Client: The target is penton capsid protein P1 from Chlorovirus, possibly just one domain of it: MVETTQHFVSIESSNRPDPANTTPANYSIQLPQRYRNIWSAMLVNIALPAVSPPQKYVYLDIDKLNSIDSTSPSGGVNFALAKIPLSIAGTGNVFFADTMTSSFPNVPLQNPVATMDKLNIKLKDANGNVLTIPAGNEHSFMIQLTCGDYIPRGGGSTITQNGRVLGGTR

The starting design is a 76-residue minibinder: SFFQLQLEHVKRYARKHPAQGVNVGLAFVENRARRSSDEQLEEALEFVERLATTDADRELVREVRERVFAELEASR

Modelled complex:
């Protein structure tokens, strides 16, 4: 039986390096510690202010933590961590949270991450274009990292709901 | 609780970004409407009401409160 550890990590775009001169749509940020043996990641929630021009949804791209494929012509494998629907009611401001799989799945990573101390964050449209978001238009999100005792060999993930291997009897 | 984790996230965001605080807080309430108890929704709305300092914001909070609880009553 394999044991896993869950970590909840809050990311604030305003804590990025040089926030006055960089876009919150494309940045790198240091994690509060070095996480090891990351088997999967899930978006827990996001507070995202209005974007211009209006979008029906945005993709949260966290690079090595991406697990969602897309039909995007710009390269769709591991396109994003999450697809975030935005309010269409004209407010533009969004808080979105979905705890149970419908919009924010906890999918085993194609390439589990042995060690990570930095995130690369992009907010992008369905075509893979990074959104134009000015400094000051800041967001905050939380992710859950599922970390195991080792890195699975051979590439493909076998981690399932509750951290067990599919096809076992336990 | 998970509700409290999410509400604390909303509170931190609203304190750091007060111009968006009411709207983000109300989006949270609408997101949680069918997933939280009446007591939890009331707690969140009371927080957002404390943020609402303009007549426009207070009216928006009232409208969302009325809509959310009317929809919940209709579903019972």
């Amino acid at each position: 039986m394999v044991e896993t550890t869950q970590h909840f990590v809050s990311i604030e775009s305003s804590n990025r390096p040089d926030p006055a001169n960089t876009t919150p749509a494309n940045y790198s940020i240091q994690l509060p510690q070095r996480y090891r043996n990351i088997w999967s990641a899930m978006l827990v929630n996001i507070a995202l202010p209005a974007v211009s021009p209006p979008q029906k949804y945005v993709y949260l791209d966290i690079d090595k933590l991406n697990s969602i494929d897309s039909t995007s012509p710009s390269g769709g494998v591991n396109f994003a961590l999450a697809k975030i629907p935005l309010s269409i009611a004209g407010t533009g401001n969004v808080f979105f949270a979905d705890t149970m799989t419908s919009s924010f799945p906890n999918v085993p990573l194609q390439n589990p991450v042995a060690t990570m101390d930095k995130l690369n964050i992009k907010l992008k449209d369905a075509n893979g274009n990074v959104l134009t978001i000015p400094a000051g238009n800041e967001h905050s999100f939380m992710i859950q990292l599922t970390c195991g005792d080792y890195i699975p060999r051979g590439g493909g993930s076998t981690i399932t709901q509750n951290g067990r291997v599919l096809g076992g009897t336990r | 609780s998970f509700f409290q984790l999410q509400l604390e996230h909303v509170k931190r965001y609203a304190r750091k970004h007060p111009a968006q605080g009411v709207n983000v807080g109300l989006a949270f309430v609408e997101n949680r409407a069918r997933r939280s108890s009446d007591e939890q929704l009331e707690e969140a709305l009371e927080f957002v009401e404390r943020l609402a300092t303009t007549d426009a914001d207070r009216e928006l909070v009232r409208e969302v409160r009325e809509r959310v609880f009317a929809e919940l009553e209709a579903s019972r």

How does it sit?

Consultant: Every structure here is a model, and every verdict on binding is computed rather than measured. The binder lays two helices against the target's strands and loops. On helix 1, Q6 and H9 hydrogen-bond to target N45, Y13 rests against target A47, H139 and S140, and K16 reaches target S14 and N15. On helix 2, V24, A27 and F28 gather around target F95.

Client: What does R12→K do?

Consultant: It scores about level with the start, which remains the working design. Binder R12, on helix 1, only grazes target S10 and M142. The lysine keeps the charge, but its variant has no reliable placement, so the tie says little.

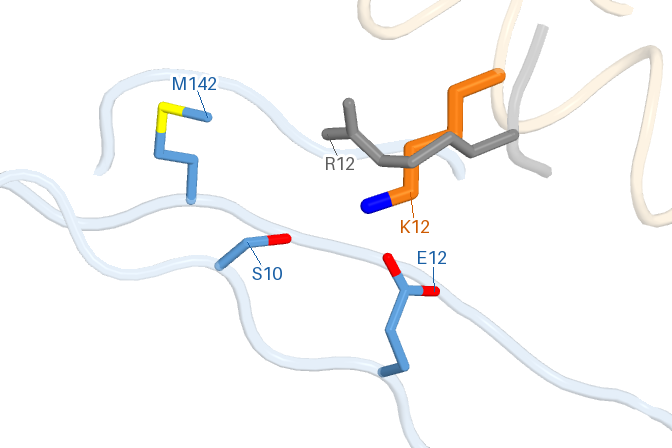
R12→K beside target S10, E12 and M142, with the old side chain gray, the new one orange and target residues blue. In every panel, a dashed line is a polar contact in that particular model; the description keeps to bonds found in a majority of the models.

Client: And Q20→R?

Consultant: That is a large predicted gain, and it becomes the working design. On helix 2, the glutamine hardly reached target P49 and N93. Arginine lies against target P49 and V94 and hydrogen-bonds to N137. Its length probably lets it cover nonpolar surface while delivering a polar tip to the loop. Binder H9 and Y13 also pick up target I46 and V94, respectively.

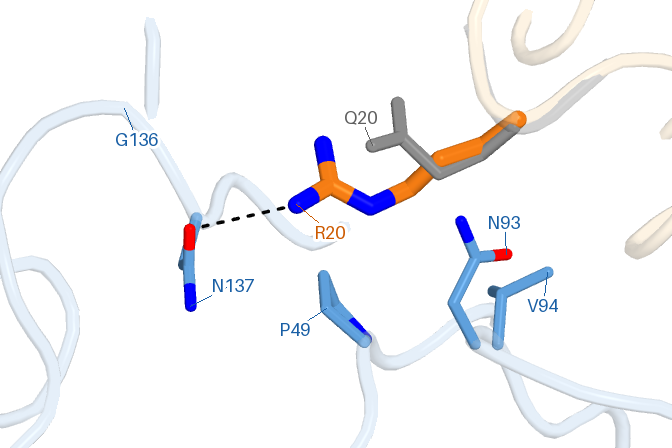
Q20→R with target P49, N93, V94, G136 and N137.

Client: How does Q6→D fare?

Consultant: It comes out ahead in the prediction and is carried forward. This helix 1 position keeps its hydrogen bond to target N45 and now leans on F96. The aspartate sits near target D98, a like charge, so the gain is not obvious from its own contacts. The shorter side chain may let the helix settle, since binder H9 gains contact with target F141 and the S140 backbone.

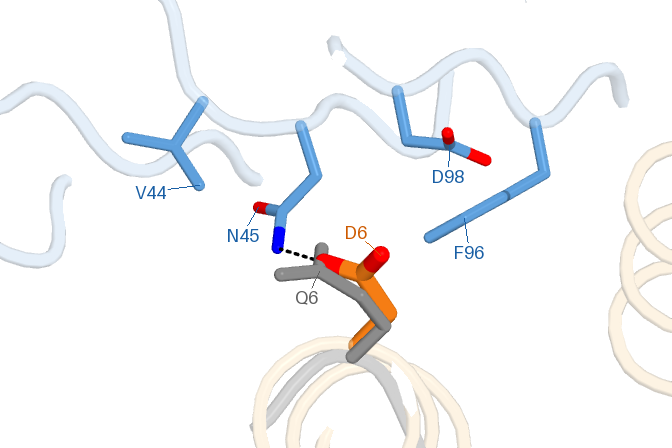
Q6→D with target V44, N45, F96 and D98.

Client: What about V24→T?

Consultant: It scores far below the working design and is dropped. Binder V24, on helix 2, touches target V94 and F96, while threonine keeps only V94. The two are similar in size, so the likely trouble is a hydroxyl on a nonpolar patch. Binder R20 also loses its hydrogen bond to target N137.

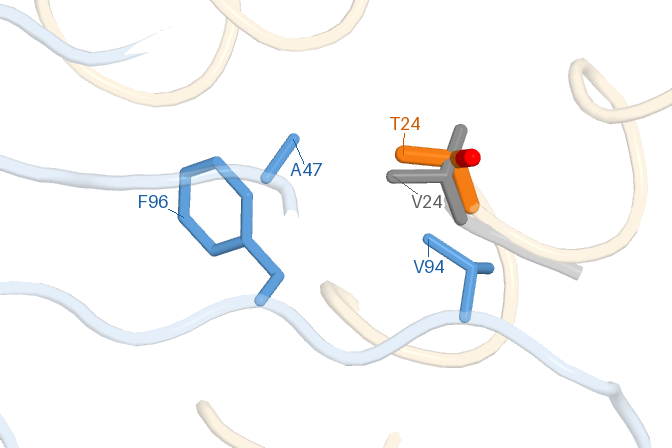
V24→T with target A47, V94 and F96.

Client: What happens with F2→R/D6→Q/N23→P?

Consultant: The calculation strongly disfavors it, so nothing is kept. Binder F2, near the start of helix 1, covered target V44, T99 and M100, whereas arginine just brushes T99. Glutamine at 6 still bonds to target N45, though it undoes an earlier gain. Proline at 23 gives up a hydrogen bond to target N93 and may strain helix 2. Any of these could contribute.

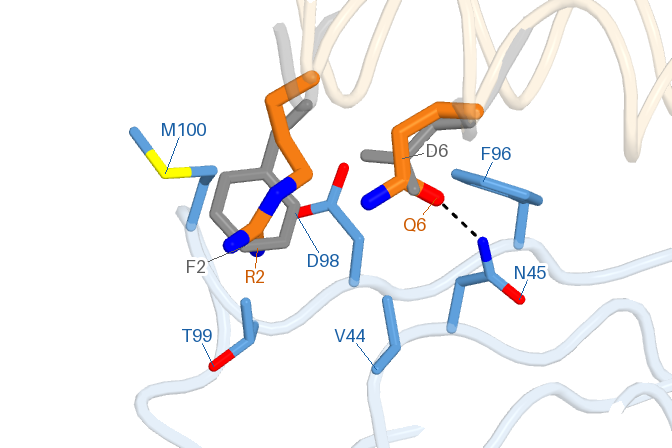
D6→Q and F2→R with target V44, N45, F96, D98, T99 and M100.

Client: And R12→K/V24→F/R35→M?

Consultant: A large predicted loss, and the set is discarded. No dependable pose emerges, so the new contacts are unknown. Phenylalanine may be too bulky where binder V24 met target V94 and F96, and methionine cannot reproduce binder R35's hydrogen bond to the target M100 backbone. The blame cannot be divided.

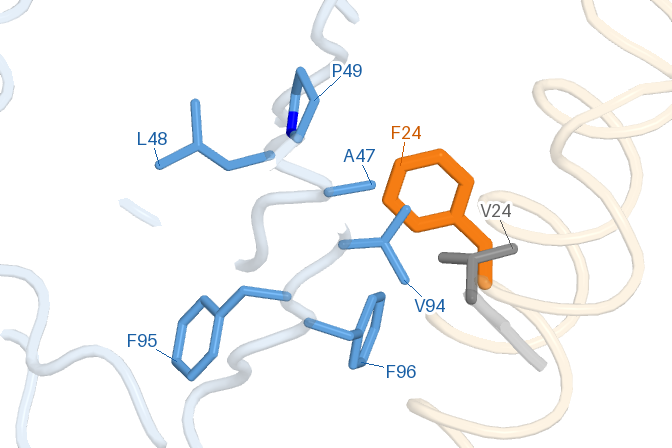
V24→F with target A47, L48, P49, V94, F95 and F96.

Client: What does R35→E do?

Consultant: The prediction hardly moves, and the working design keeps arginine. In the loop after helix 2, R35 lay on target M100 and bonded to its backbone, while glutamate only skims M100 and T101. Tolerating a charge reversal suggests this edge contact contributes little here.

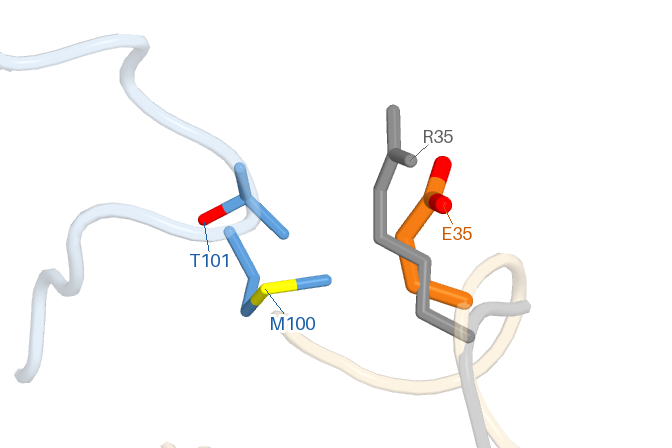
R35→E with target M100 and T101.

Client: How about Y13→R?

Consultant: It is far inferior by the score, and tyrosine stays. From helix 1, that ring spans target A47, V94, H139 and S140, while its hydroxyl can account for the bond to the E138 backbone. The arginine variant finds no trustworthy pose. A flexible, charged chain probably cannot replace that broad, flat surface.

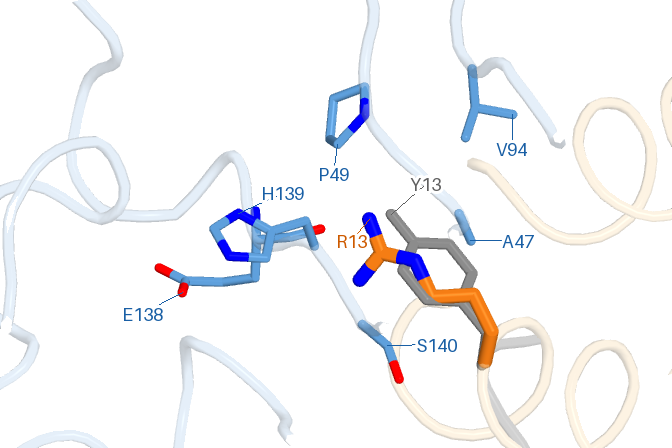
Y13→R, laid onto the earlier design's pose, with target A47, P49, V94, E138, H139 and S140.

Client: And L5→M?

Consultant: The two score about the same, so leucine is retained. Either side chain reaches from helix 1 to target F8 and M142. This patch seems content with either medium-sized hydrophobic residue.

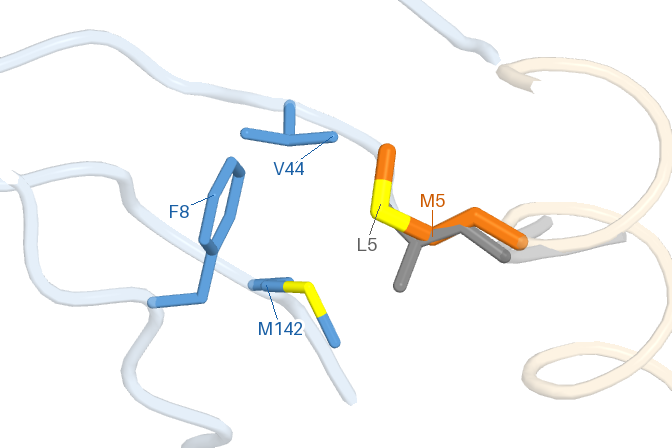
L5→M with target F8, V44 and M142.

Client: What comes of H9→F?

Consultant: The calculation favors it, and it joins the working design. Histidine, on helix 1, hydrogen-bonded to target N45 and S140. Phenylalanine gives up those bonds but still touches target N45, I46, S140 and F141, and adds A47 and F96. Filling this spot with a nonpolar ring appears to be worth more than the polar bonds. The gain comes even though binder K16 loses its salt bridge to target E12.

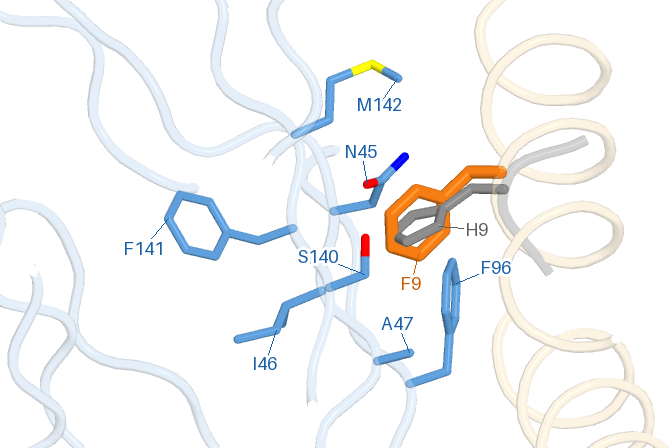
H9→F with target N45, I46, A47, F96, S140, F141 and M142.

Client: And R32→Q?

Consultant: It is a draw in the prediction, so R32 stays in the working design. On helix 2, arginine formed a salt bridge with target D98 and touched M100. Glutamine offers D98 a neutral hydrogen bond instead. The charge pair seems dispensable, perhaps because it is exposed to water.

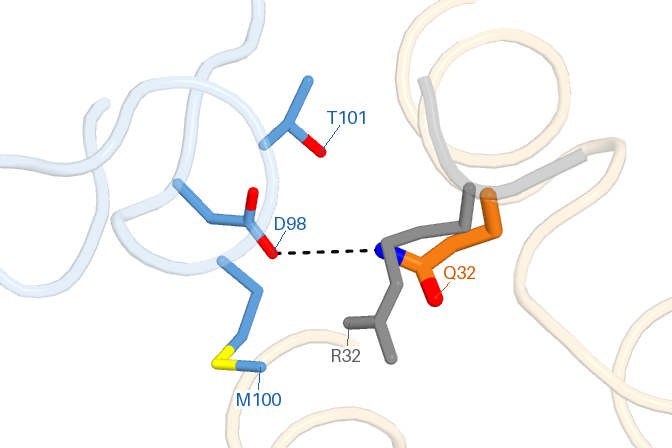
R32→Q with target D98, M100 and T101.

Client: What about L5→A/F9→V/R20→Q?

Consultant: That comes out far behind in the prediction and is set aside. No pose is convincing. Every substitution shortens a binder side chain in the interface: L5 on target F8 and M142, F9 among the strands, and R20 on target P49 and V94. Reversing the earlier gain at 20 probably hurts, but this round isolates none of them.

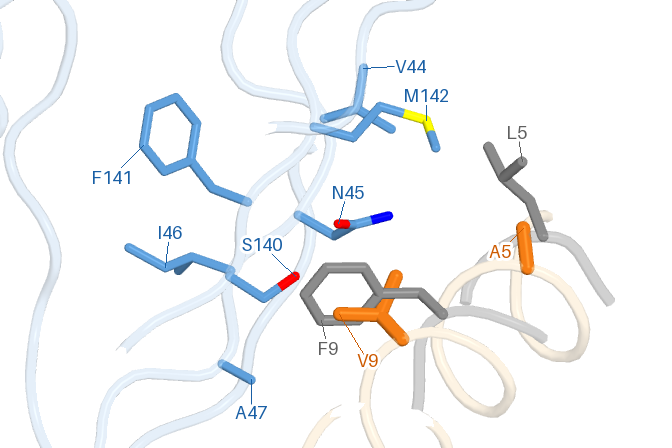
F9→V and L5→A with target V44, N45, I46, A47, S140, F141 and M142.

Client: How does F9→G/F28→M/E30→S do?

Consultant: It scores well below the working design, a large drop, and is not kept. The binder shifts, and none of the new residues holds a lasting contact. Glycine removes the ring at 9 and may loosen helix 1. On helix 2, methionine loses the contact F28 made with target F96, while E30 had no stable partner to lose. The missing rings are plausible causes, though not separable.

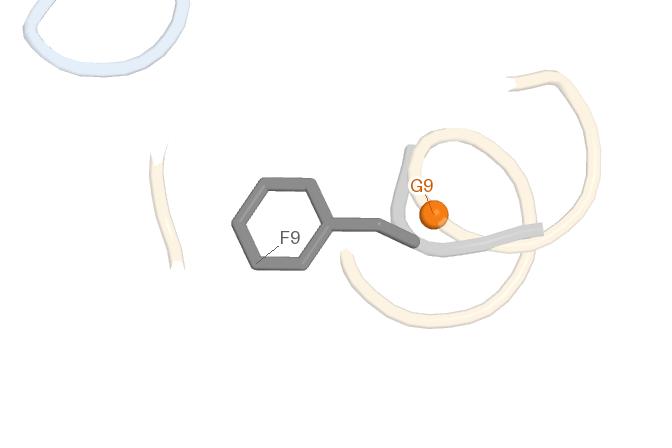
F9→G, with the old binder laid onto the new pose and no target residue near enough to draw.

Client: And Y13→Q?

Consultant: The predicted loss is large, so Y13 remains. The model cannot place this variant with confidence. Glutamine can hydrogen-bond but lacks the ring that covered target A47, V94, H139 and S140. With arginine also disfavored, polar groups alone seem insufficient here.

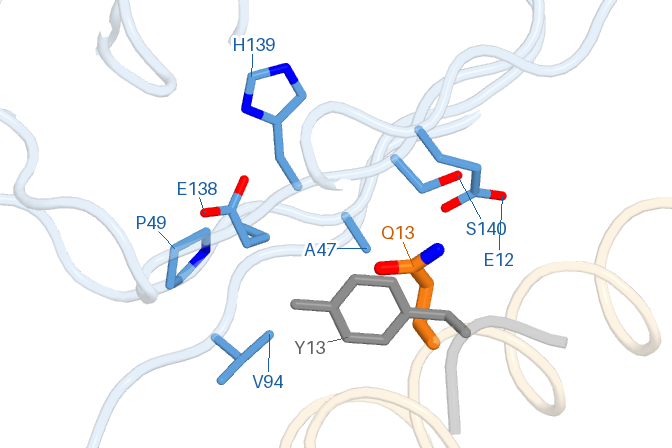
Y13→Q with target E12, A47, P49, V94, E138, H139 and S140.

Client: What does D6→A/F9→Y/E30→N give?

Consultant: It is much inferior by the score and goes no further. Alanine at 6 loses the hydrogen bond to target N45. Tyrosine at 9 bonds to target S140 and F141 but leaves I46, A47 and F96, perhaps because its hydroxyl redirects the ring. Asparagine at 30 only grazes target A89. New hydrogen bonds do not rescue the set, though tyrosine cannot be blamed alone.

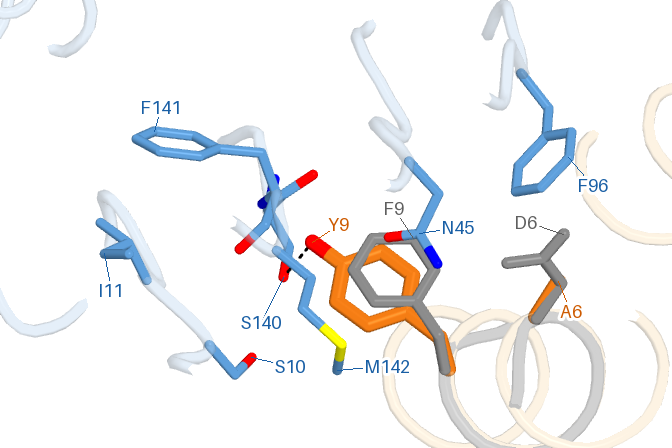
F9→Y and D6→A with target S10, I11, N45, F96, S140, F141 and M142.

Client: And F2→P/N31→V/R32→V?

Consultant: That scores above the working design and replaces it. Proline at 2, where a helix tolerates it more readily, keeps only target M100. On helix 2, valine at 31 still touches target F96 and T101 without asparagine's hydrogen bonds. Valine at 32 gives up the salt bridge to target D98, and binder R35 takes it over. A nonpolar neighbor may suit F96, but the contacts do not clearly explain the gain or credit one substitution.

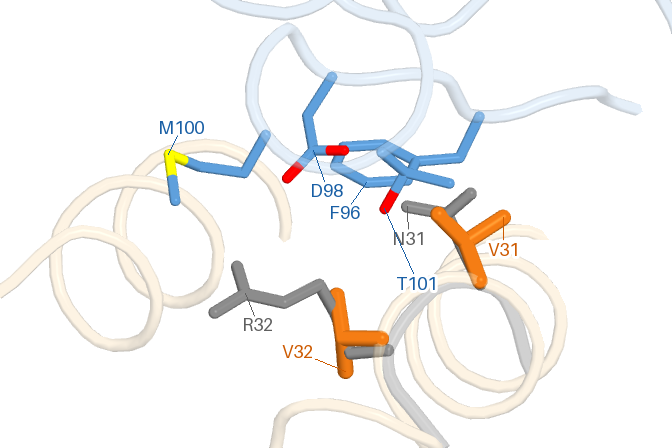
N31→V and R32→V with target F96, D98, M100 and T101.

Client: Which design is best overall?

Consultant: This one, carrying F2→P/Q6→D/H9→F/Q20→R/N31→V/R32→V. It scores far above the start, with a confidently modeled interface. Its sequence is: SPFQLDLEFVKRYARKHPARGVNVGLAFVEVVARRSSDEQLEEALEFVERLATTDADRELVREVRERVFAELEASR

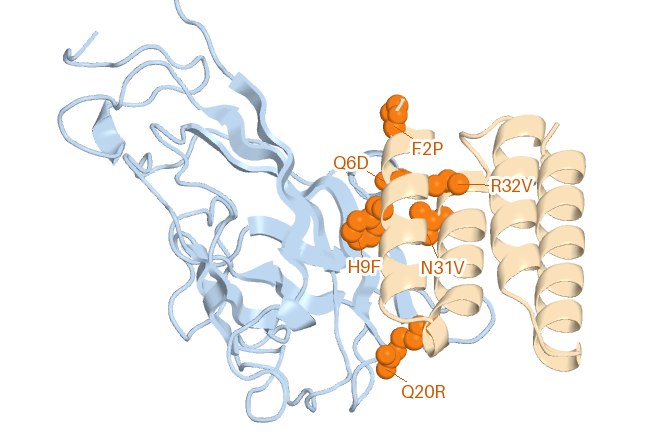
The final complex, with the target pale blue, the binder pale orange and side chains that differ from the start as orange spheres.

Client: So what does this target want from a binder?

Consultant: The predictions favor nonpolar coverage of target A47, V94 and F96, surrounded by well-placed hydrogen bonds. On the binder, that means phenylalanine at 9, tyrosine at 13 reaching the target E138 backbone, and a small hydrophobic valine at 24. They favor a long arginine at 20, crossing target P49 and V94 to N137, and aspartate over glutamine at 6, beside target N45. Binder F28 and V31 also meet target F96, though neither is tested alone.

The edges look more forgiving: leucine or methionine serves at 5, and removing the positive charge at 32 or reversing it at 35 changes little. What the predictions suggest avoiding is arginine or glutamine at 13, a hydroxyl at 24, and combinations that shrink the ring at 9 or trade its nonpolar contacts for hydrogen bonds.